Q: What are the two sequences?

A: The target, a nuclease from Enterobacteriaceae: MKWGVIWALGVSCSVNADVTGKVVKILDGDTIEVLSGEQATRIRLNGIDAPEKDQPYGQRSRQYLTSLIGGKQVVAVGNKKDRYGRLLATINLNNQDVNGIQVYAGMAWAYRYQGRLTVERYGEYEQNAKSAKRGLWSQRDPIEPMKWRKYKGH

The starting design, a 70-residue minibinder: MSKAQKLIIEMAEILKRMLRGENEKELRKEFEKVFSEFMKEAKSGKDIFNLRIGLHAAIFEVSMELKEKQ

Predicted structure:
Amino acid sequence: MKWGVIWALGVSCSVNADVTGKVVKILDGDTIEVLSGEQATRIRLNGIDAPEKDQPYGQRSRQYLTSLIGGKQVVAVGNKKDRYGRLLATINLNNQDVNGIQVYAGMAWAYRYQGRLTVERYGEYEQNAKSAKRGLWSQRDPIEPMKWRKYKGH
Amino acid sequence: MSKAQKLIIEMAEILKRMLRGENEKELRKEFEKVFSEFMKEAKSGKDIFNLRIGLHAAIFEVSMELKEKQ
């Protein structure tokens, strides 16, 4: 009875796994926090792998993401969590794929799991960034974040 | 690499030179010429989107360079 009024006032968004809210923290080039109501959700940008904070271009990748979405209202699309409990999501701003923008701008790698792209179209974006020497691809010998993490964890 | 992508790269390089304070009047004319050629090559909204990102990345790059030199 009363729940029908709640449905009419937009409760339909509660049956959708998407998180809509303000970007309140950018931790690095592929990790953010979005505040939806009073709930902060930590989000891992699906399909990309940004340089680590202590890696060359890590700060630049974070700063670029901040310039794109900092303090803005976004839609995080995804319903899976990683092993650390972060929501794996594609960030949409004005119907634009922010994850893809990070790759196209040369601020993140297209993520590969066991050699396979997890988001196929990001391979093309990555190749475009490489060819244009954008961002991290302007470096002589850029190191994959996974390999960088290995060096640091020895 | 497509011709549209090559033209995006060219426009981005011209824009960076202008932002660094080089021959702005001459570079604006060159930018407009390359942009006209790009519009003939653009096939979809995707090409326009890619141009916007390419130019935004170029602006960001130069702004970071200038900030770090202060």

Q: Where does the binder sit?

A: Against a mostly helical surface that includes the target's Arg60, Tyr64, Ile101 and Tyr104. The binder's third helix supplies most contacts, with help from the first. All structures and binding effects here are computed, not measured.

Q: Taking the best design so far as the parent sequence each time, what does the binder mutation Ile53→Thr do?

A: Predicted affinity rises, and this variant becomes the parent sequence. Like isoleucine, threonine in this third-helix position rests against the target's Ile101 and Tyr104, while binder Phe49 shifts from target Gln96 to Tyr125. A smaller branched side chain may fit more comfortably, though the contacts alone do not explain the gain.

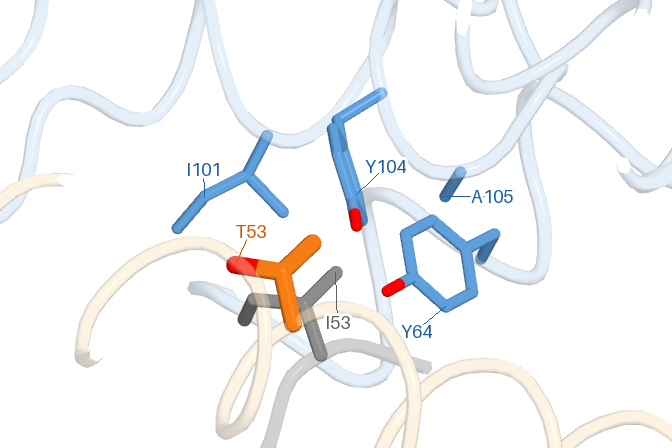
Ile53→Thr near target Ile101 and Tyr104, with the old side chain gray, the new one orange and target residues blue. Throughout, dashed lines are the polar contacts of just the one model drawn; the text goes by what most predictions agree on, which may be fewer bonds.

Q: What about Asn50→Ser?

A: Predicted binding is sharply reduced. Serine, like asparagine, touches and hydrogen-bonds to target Tyr104. New contacts appear elsewhere, but the first helix loses contact with target Asn128 and Ala132, and binder Lys46 loses its salt bridge to target Glu124. Serine may be too small to keep this region seated.

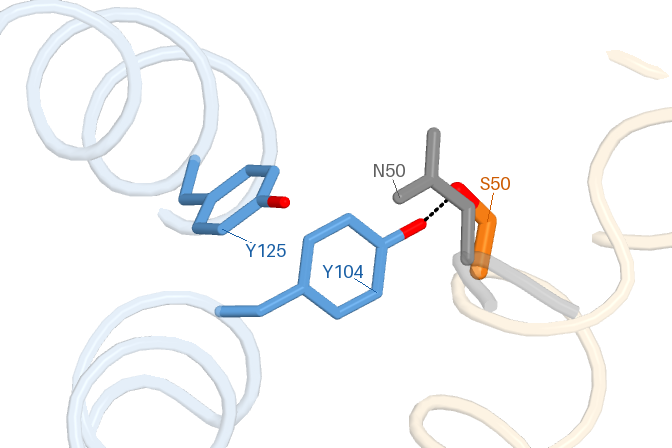
Asn50→Ser beside target Tyr104 and Tyr125.

Q: And Phe60→Glu?

A: Predicted affinity falls steeply, and the binder has no reliable placement. The phenylalanine ring lies among the target's Arg60, Gln63, Tyr64, Ser67 and Met107. A charged carboxylate is probably a poor replacement for that broad nonpolar surface, even with an arginine nearby.

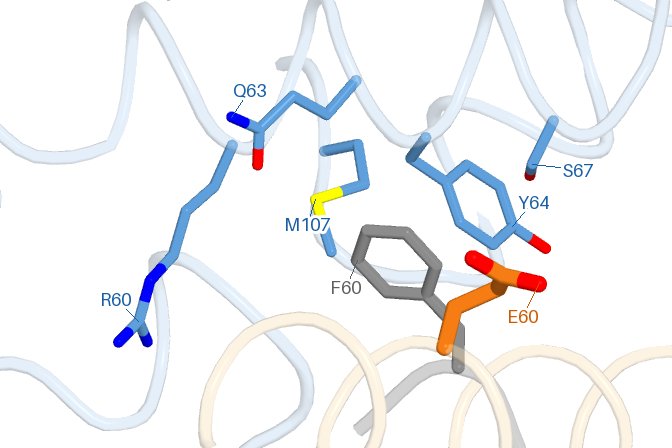
Phe60→Glu among target Arg60, Gln63, Tyr64, Ser67 and Met107.

Q: How does Asn50→Leu fare?

A: It is superior by the score and is carried forward. Leucine gives up the backbone hydrogen bond to target Tyr104 but lies against both Tyr104 and Tyr125. Binder Gln5 also settles against Tyr104, and binder Phe49 regains target Gln96. Nonpolar contact with the tyrosines seems worth more than the bond.

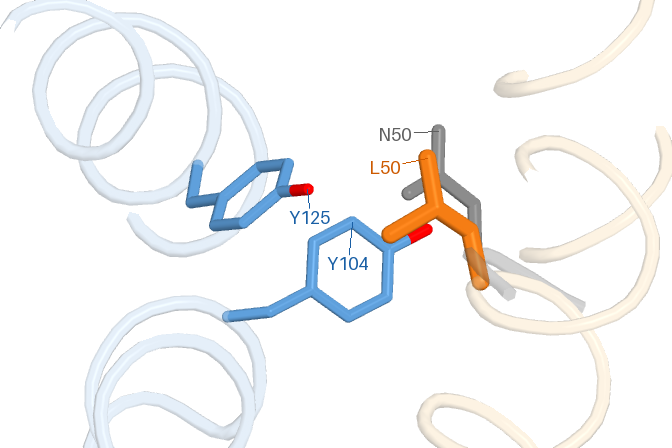
Asn50→Leu beside target Tyr104 and Tyr125.

Q: What comes of Phe49→Tyr + Ala57→Gly + Phe60→Pro?

A: The variant is far inferior by the score, with no dependable binding geometry. In the parent sequence, Phe49 meets target Gln96 and Ile101, Ala57 meets target Ala105, and Phe60 covers the patch around target Tyr64. Glycine and proline both tend to destabilize helices, though the three effects cannot be separated.

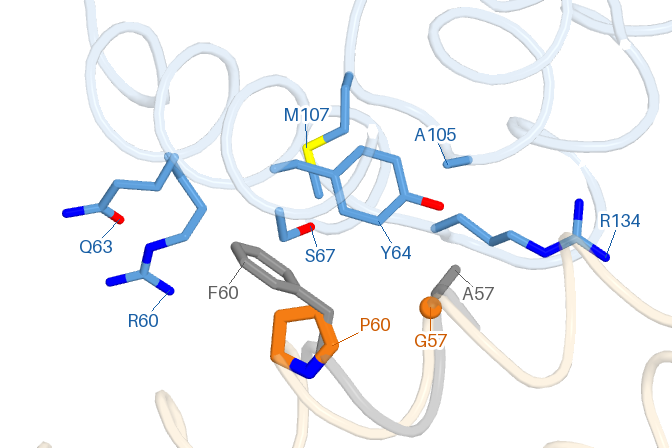
Ala57→Gly and Phe60→Pro near target Tyr64 and Ala105, with the variant laid onto the parent sequence's pose.

Q: And Ile8→Gln + Thr53→Ile + Phe60→Val?

A: Predicted binding is greatly reduced. Position 8, in the first helix, only grazes the target either way, and Ile53 adds target Ala105. Valine keeps target Gln63 and Tyr64 but misses Arg60 and Met107, while binder Gln5 loses target Tyr104 and Asn128. Both shrinking residue 60 and undoing the earlier threonine gain may contribute.

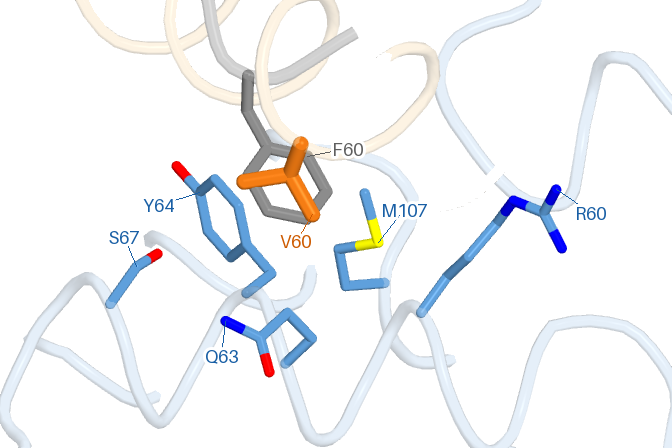
Phe60→Val near target Arg60, Gln63, Tyr64 and Met107.

Q: What happens with Gln5→Arg + Met64→Ser + Glu68→Lys?

A: Predicted affinity falls a long way, and the binder's position becomes uncertain. In the parent sequence, Gln5 hydrogen-bonds to target Tyr104 and Asn128, Met64 leans on target Arg60, and Glu68 forms a salt bridge with that arginine. Lysine could repel it, although no mutation is isolated here.

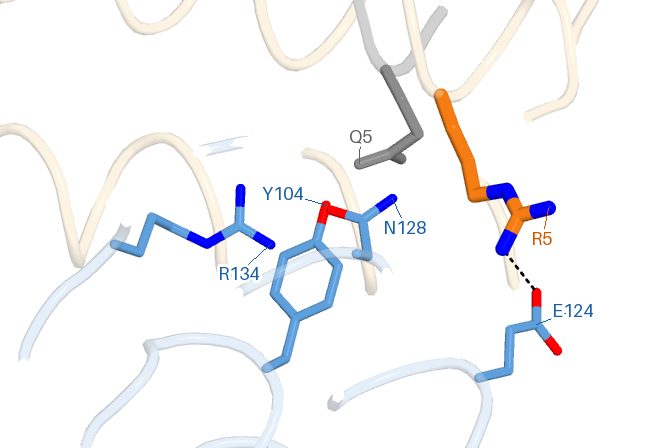
Gln5→Arg near target Tyr104, Asn128 and Arg134.

Q: How about Phe49→Tyr + Leu50→Phe + Phe60→His?

A: This is much inferior by the score. Tyr49 keeps its predecessor's contacts and adds a hydrogen bond to the backbone of target Asp97, and Phe50 still meets both target tyrosines. His60 retains only target Tyr64, however, and binder Met64 leaves target Arg60. The thinner contact at that end is a plausible cause.

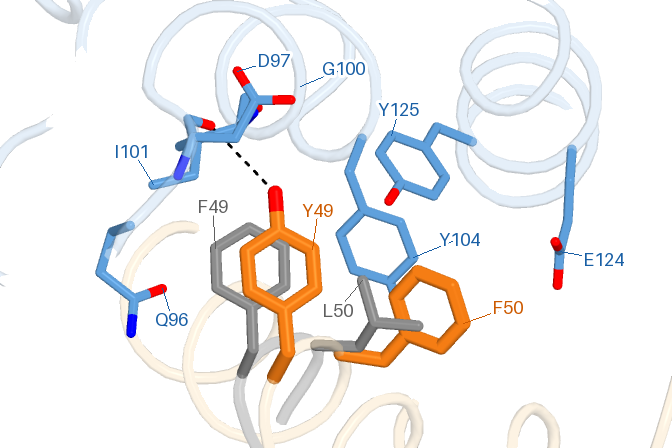
Phe49→Tyr and Leu50→Phe near target Asp97, Ile101, Tyr104 and Tyr125.

Q: And Phe49→Thr + Leu50→Gln + Phe60→Asp?

A: Predicted binding is reduced, and the binder sits differently. Thr49 has no lasting contact, Gln50 merely brushes target Asn94 and Gln96, and Asp60 skims target Gln63. Making these hydrophobic residues polar together probably removes what favors the original placement.

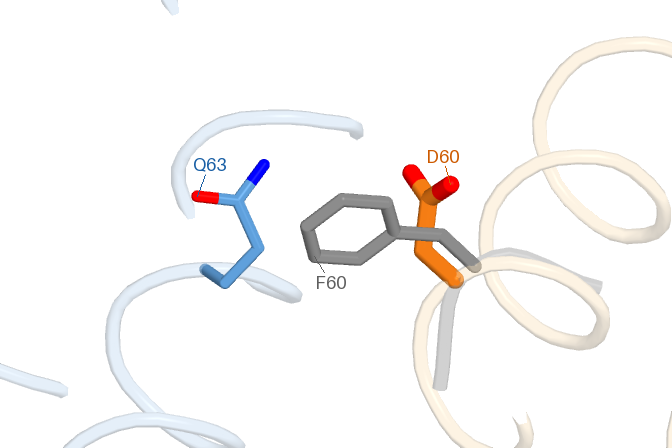
Phe60→Asp near target Gln63, with the old binder laid onto the new pose.

Q: What does Gln5→Ala + Lys46→Glu + Glu68→Asn do?

A: Predicted affinity falls. Alanine cannot make glutamine's hydrogen bonds to target Tyr104 and Asn128, and neutral asparagine gives up the salt bridge to target Arg60. Residue 46 trades its salt bridge with target Glu124 for a hydrogen bond and packing with Tyr125. The losses apparently outweigh anything gained.

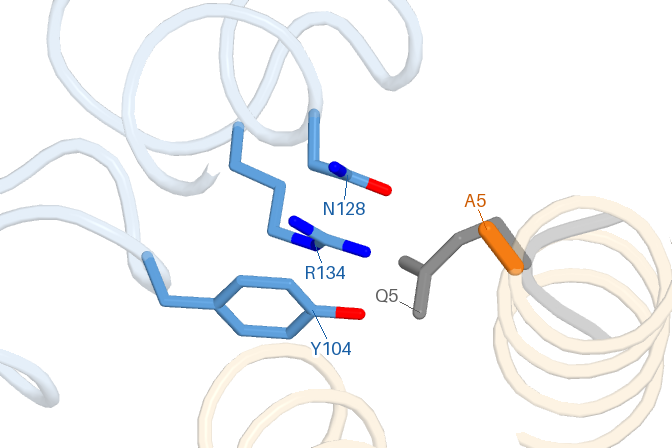
Gln5→Ala near target Tyr104, Asn128 and Arg134.

Q: And Gln5→Thr + Phe60→Leu + Glu68→Arg?

A: Predicted binding is severely reduced, with no trustworthy arrangement of the complex. Threonine may be too short for glutamine's hydrogen bonds, leucine offers target Tyr64 no ring, and arginine brings like charge toward target Arg60. Any of these could matter.

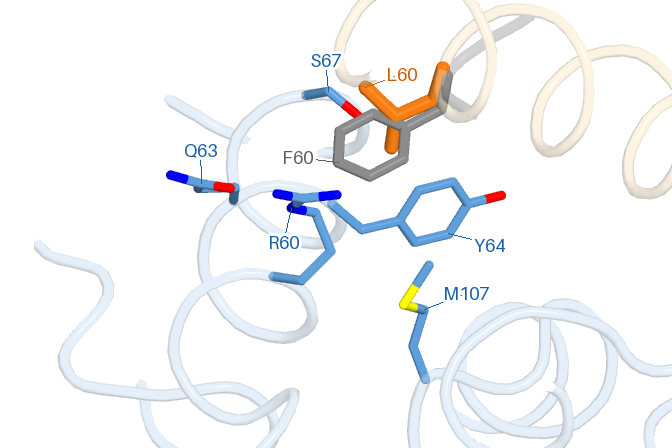
Phe60→Leu near target Arg60, Tyr64 and Met107, with the variant laid onto the parent sequence's pose.

Q: What about Gly45→Glu + Lys46→Glu + Phe49→Met?

A: The variant is superior by the score and becomes the parent sequence. Residue 45 makes no stable target contact before or after. Glu46 swaps target Glu124 for a salt bridge with Arg121, and both hydrogen-bonds to and lies against Tyr125. Met49 preserves contact with target Gln96 and Ile101, and binder Thr53 gains target Ala105. Glu46 is an appealing explanation, but it also appears in an earlier, inferior variant and is never changed alone.

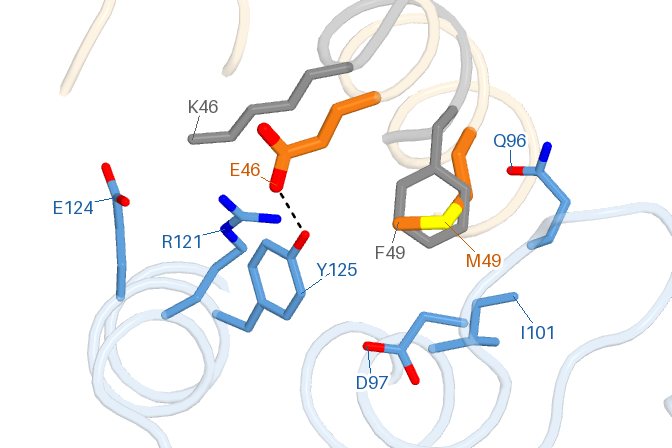
Lys46→Glu and Phe49→Met near target Gln96, Ile101, Arg121 and Tyr125.

Q: How does Val34→Thr fare?

A: Predicted binding is essentially unchanged, so the parent sequence stays. Neither side chain at this second-helix position engages the target, and their shapes are similar.

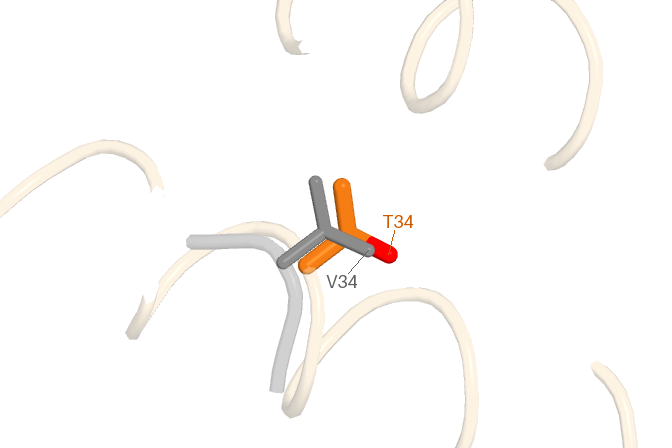
Val34→Thr, with no target residue close enough to draw.

Q: And Thr53→Asn?

A: Predicted affinity falls. Asparagine keeps target Ile101 and Tyr104 but loses Ala105. Binder Leu50 gains a backbone hydrogen bond to Tyr104, yet Met49 slips off target Ile101 and Glu46 stops resting against target Tyr125. The amide may suit this largely nonpolar spot less well than threonine, with its methyl group.

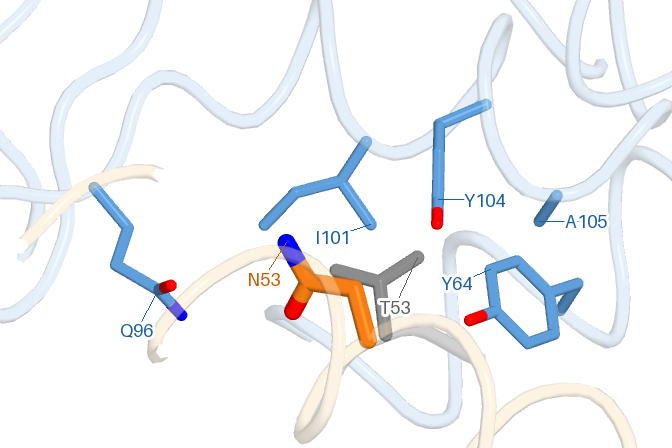
Thr53→Asn near target Ile101, Tyr104 and Ala105.

Q: What comes of Ile8→Leu + Ile9→Met + His56→Trp?

A: It is markedly inferior by the score. Residue 8 stays peripheral, and Met9 still touches target Ala132. Tryptophan remains against target Tyr64 but loses histidine's hydrogen bond to it and the Leu68 contact, bonding to target Ser67 instead. The salt bridge from binder Glu46 to target Arg121 also disappears. The larger ring may shift the helix, though the other mutations could share responsibility.

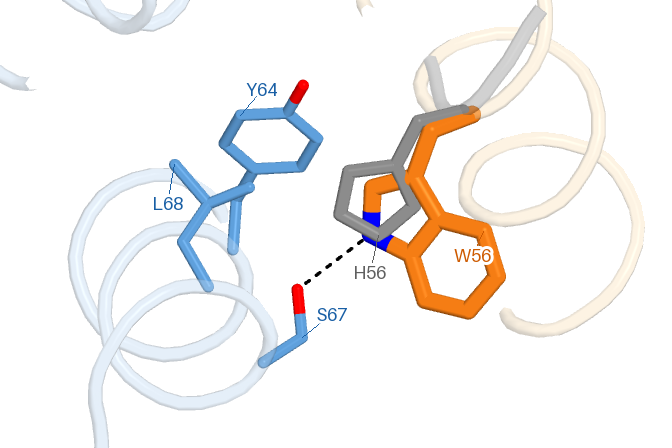
His56→Trp beside target Tyr64, Ser67 and Leu68.

Q: And Gly54→Met?

A: Predicted affinity falls sharply. Glycine hardly reaches target Tyr104 and Arg134, whereas methionine presses against both. Meanwhile binder Gln5 loses its packing with target Tyr104 and Asn128, and binder Thr53 loses target Ala105. The added bulk seems to wedge the surfaces apart.

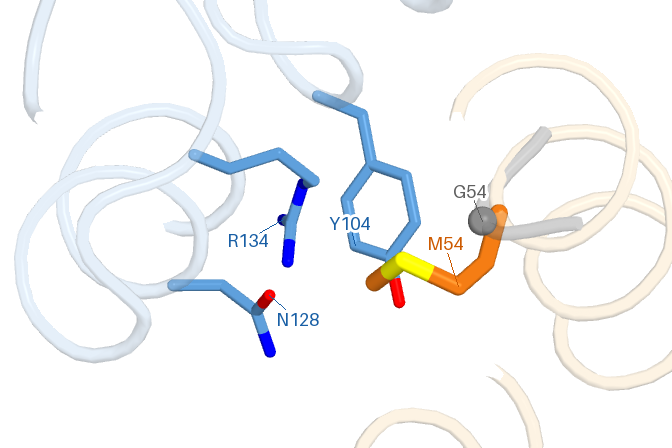
Gly54→Met near target Tyr104, Asn128 and Arg134.

Q: What does Met49→Leu do?

A: The variant is about level by the score and is not adopted. Leucine meets target Gln96 and Ile101 as methionine does, suggesting that either hydrophobic side chain serves.

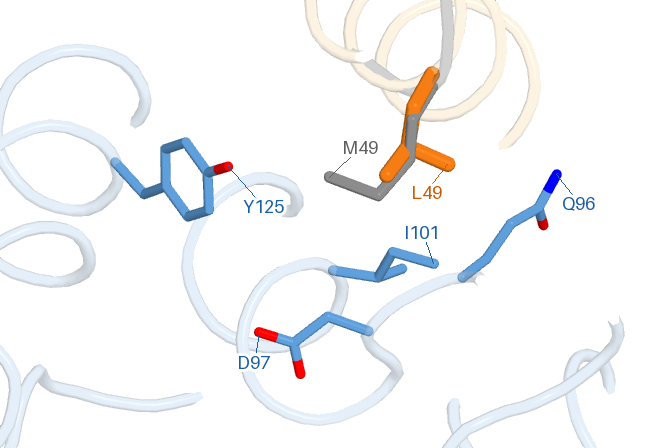
Met49→Leu beside target Gln96 and Ile101.

Q: And Arg52→Lys?

A: Predicted affinity holds about steady, and the parent sequence is kept. Both side chains are positive and make only glancing contact with target Gln96.

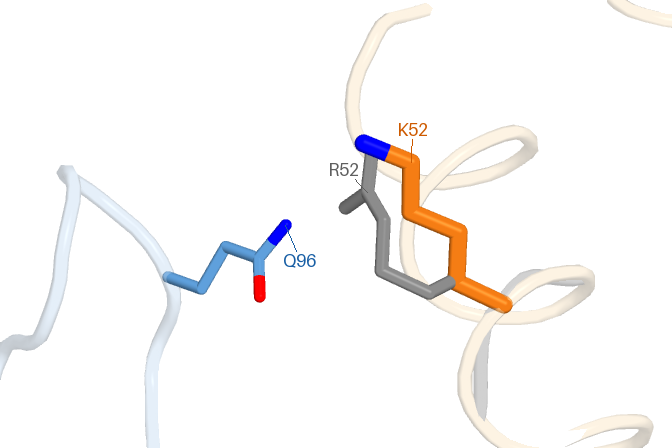
Arg52→Lys near target Gln96.

Q: Which design is best overall?

A: The one carrying Gly45→Glu + Lys46→Glu + Phe49→Met + Asn50→Leu + Ile53→Thr. It is far superior to the start by the score, and its interface is predicted with confidence.

Its sequence: MSKAQKLIIEMAEILKRMLRGENEKELRKEFEKVFSEFMKEAKSEEDIMLLRTGLHAAIFEVSMELKEKQ

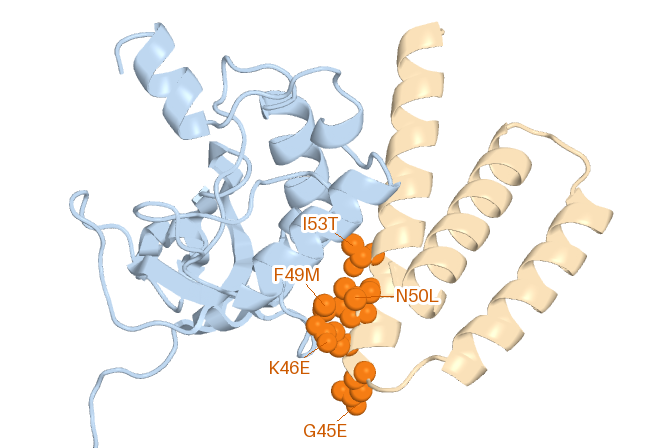
The final complex, with the target pale blue, the binder pale orange and side chains differing from the start as orange spheres.

Q: What does this target want from a binder?

A: The predictions favor a closely fitting, largely nonpolar helical face. Binder Phe60 covers the target's Arg60, Gln63, Tyr64 and Met107. Every variant replacing it is inferior, though only glutamate is tested alone. Leucine suits binder position 50, against target Tyr104 and Tyr125. Beside target Ile101, threonine is preferred at binder position 53, and methionine or leucine at 49. Binder position 54 seems to need to stay small.

Polar contacts surround this face, with support only from combined mutations: binder Gln5 with target Tyr104, binder His56 with target Tyr64, and binder Glu46 and Glu68 with target Arg121 and Arg60, respectively.

In the binder, the predictions argue against serine at 50, asparagine at 53, bulk at 54 and losing the ring at 60, and more tentatively against positive charge at 68. Conservative changes at 34 and 52 make little computed difference.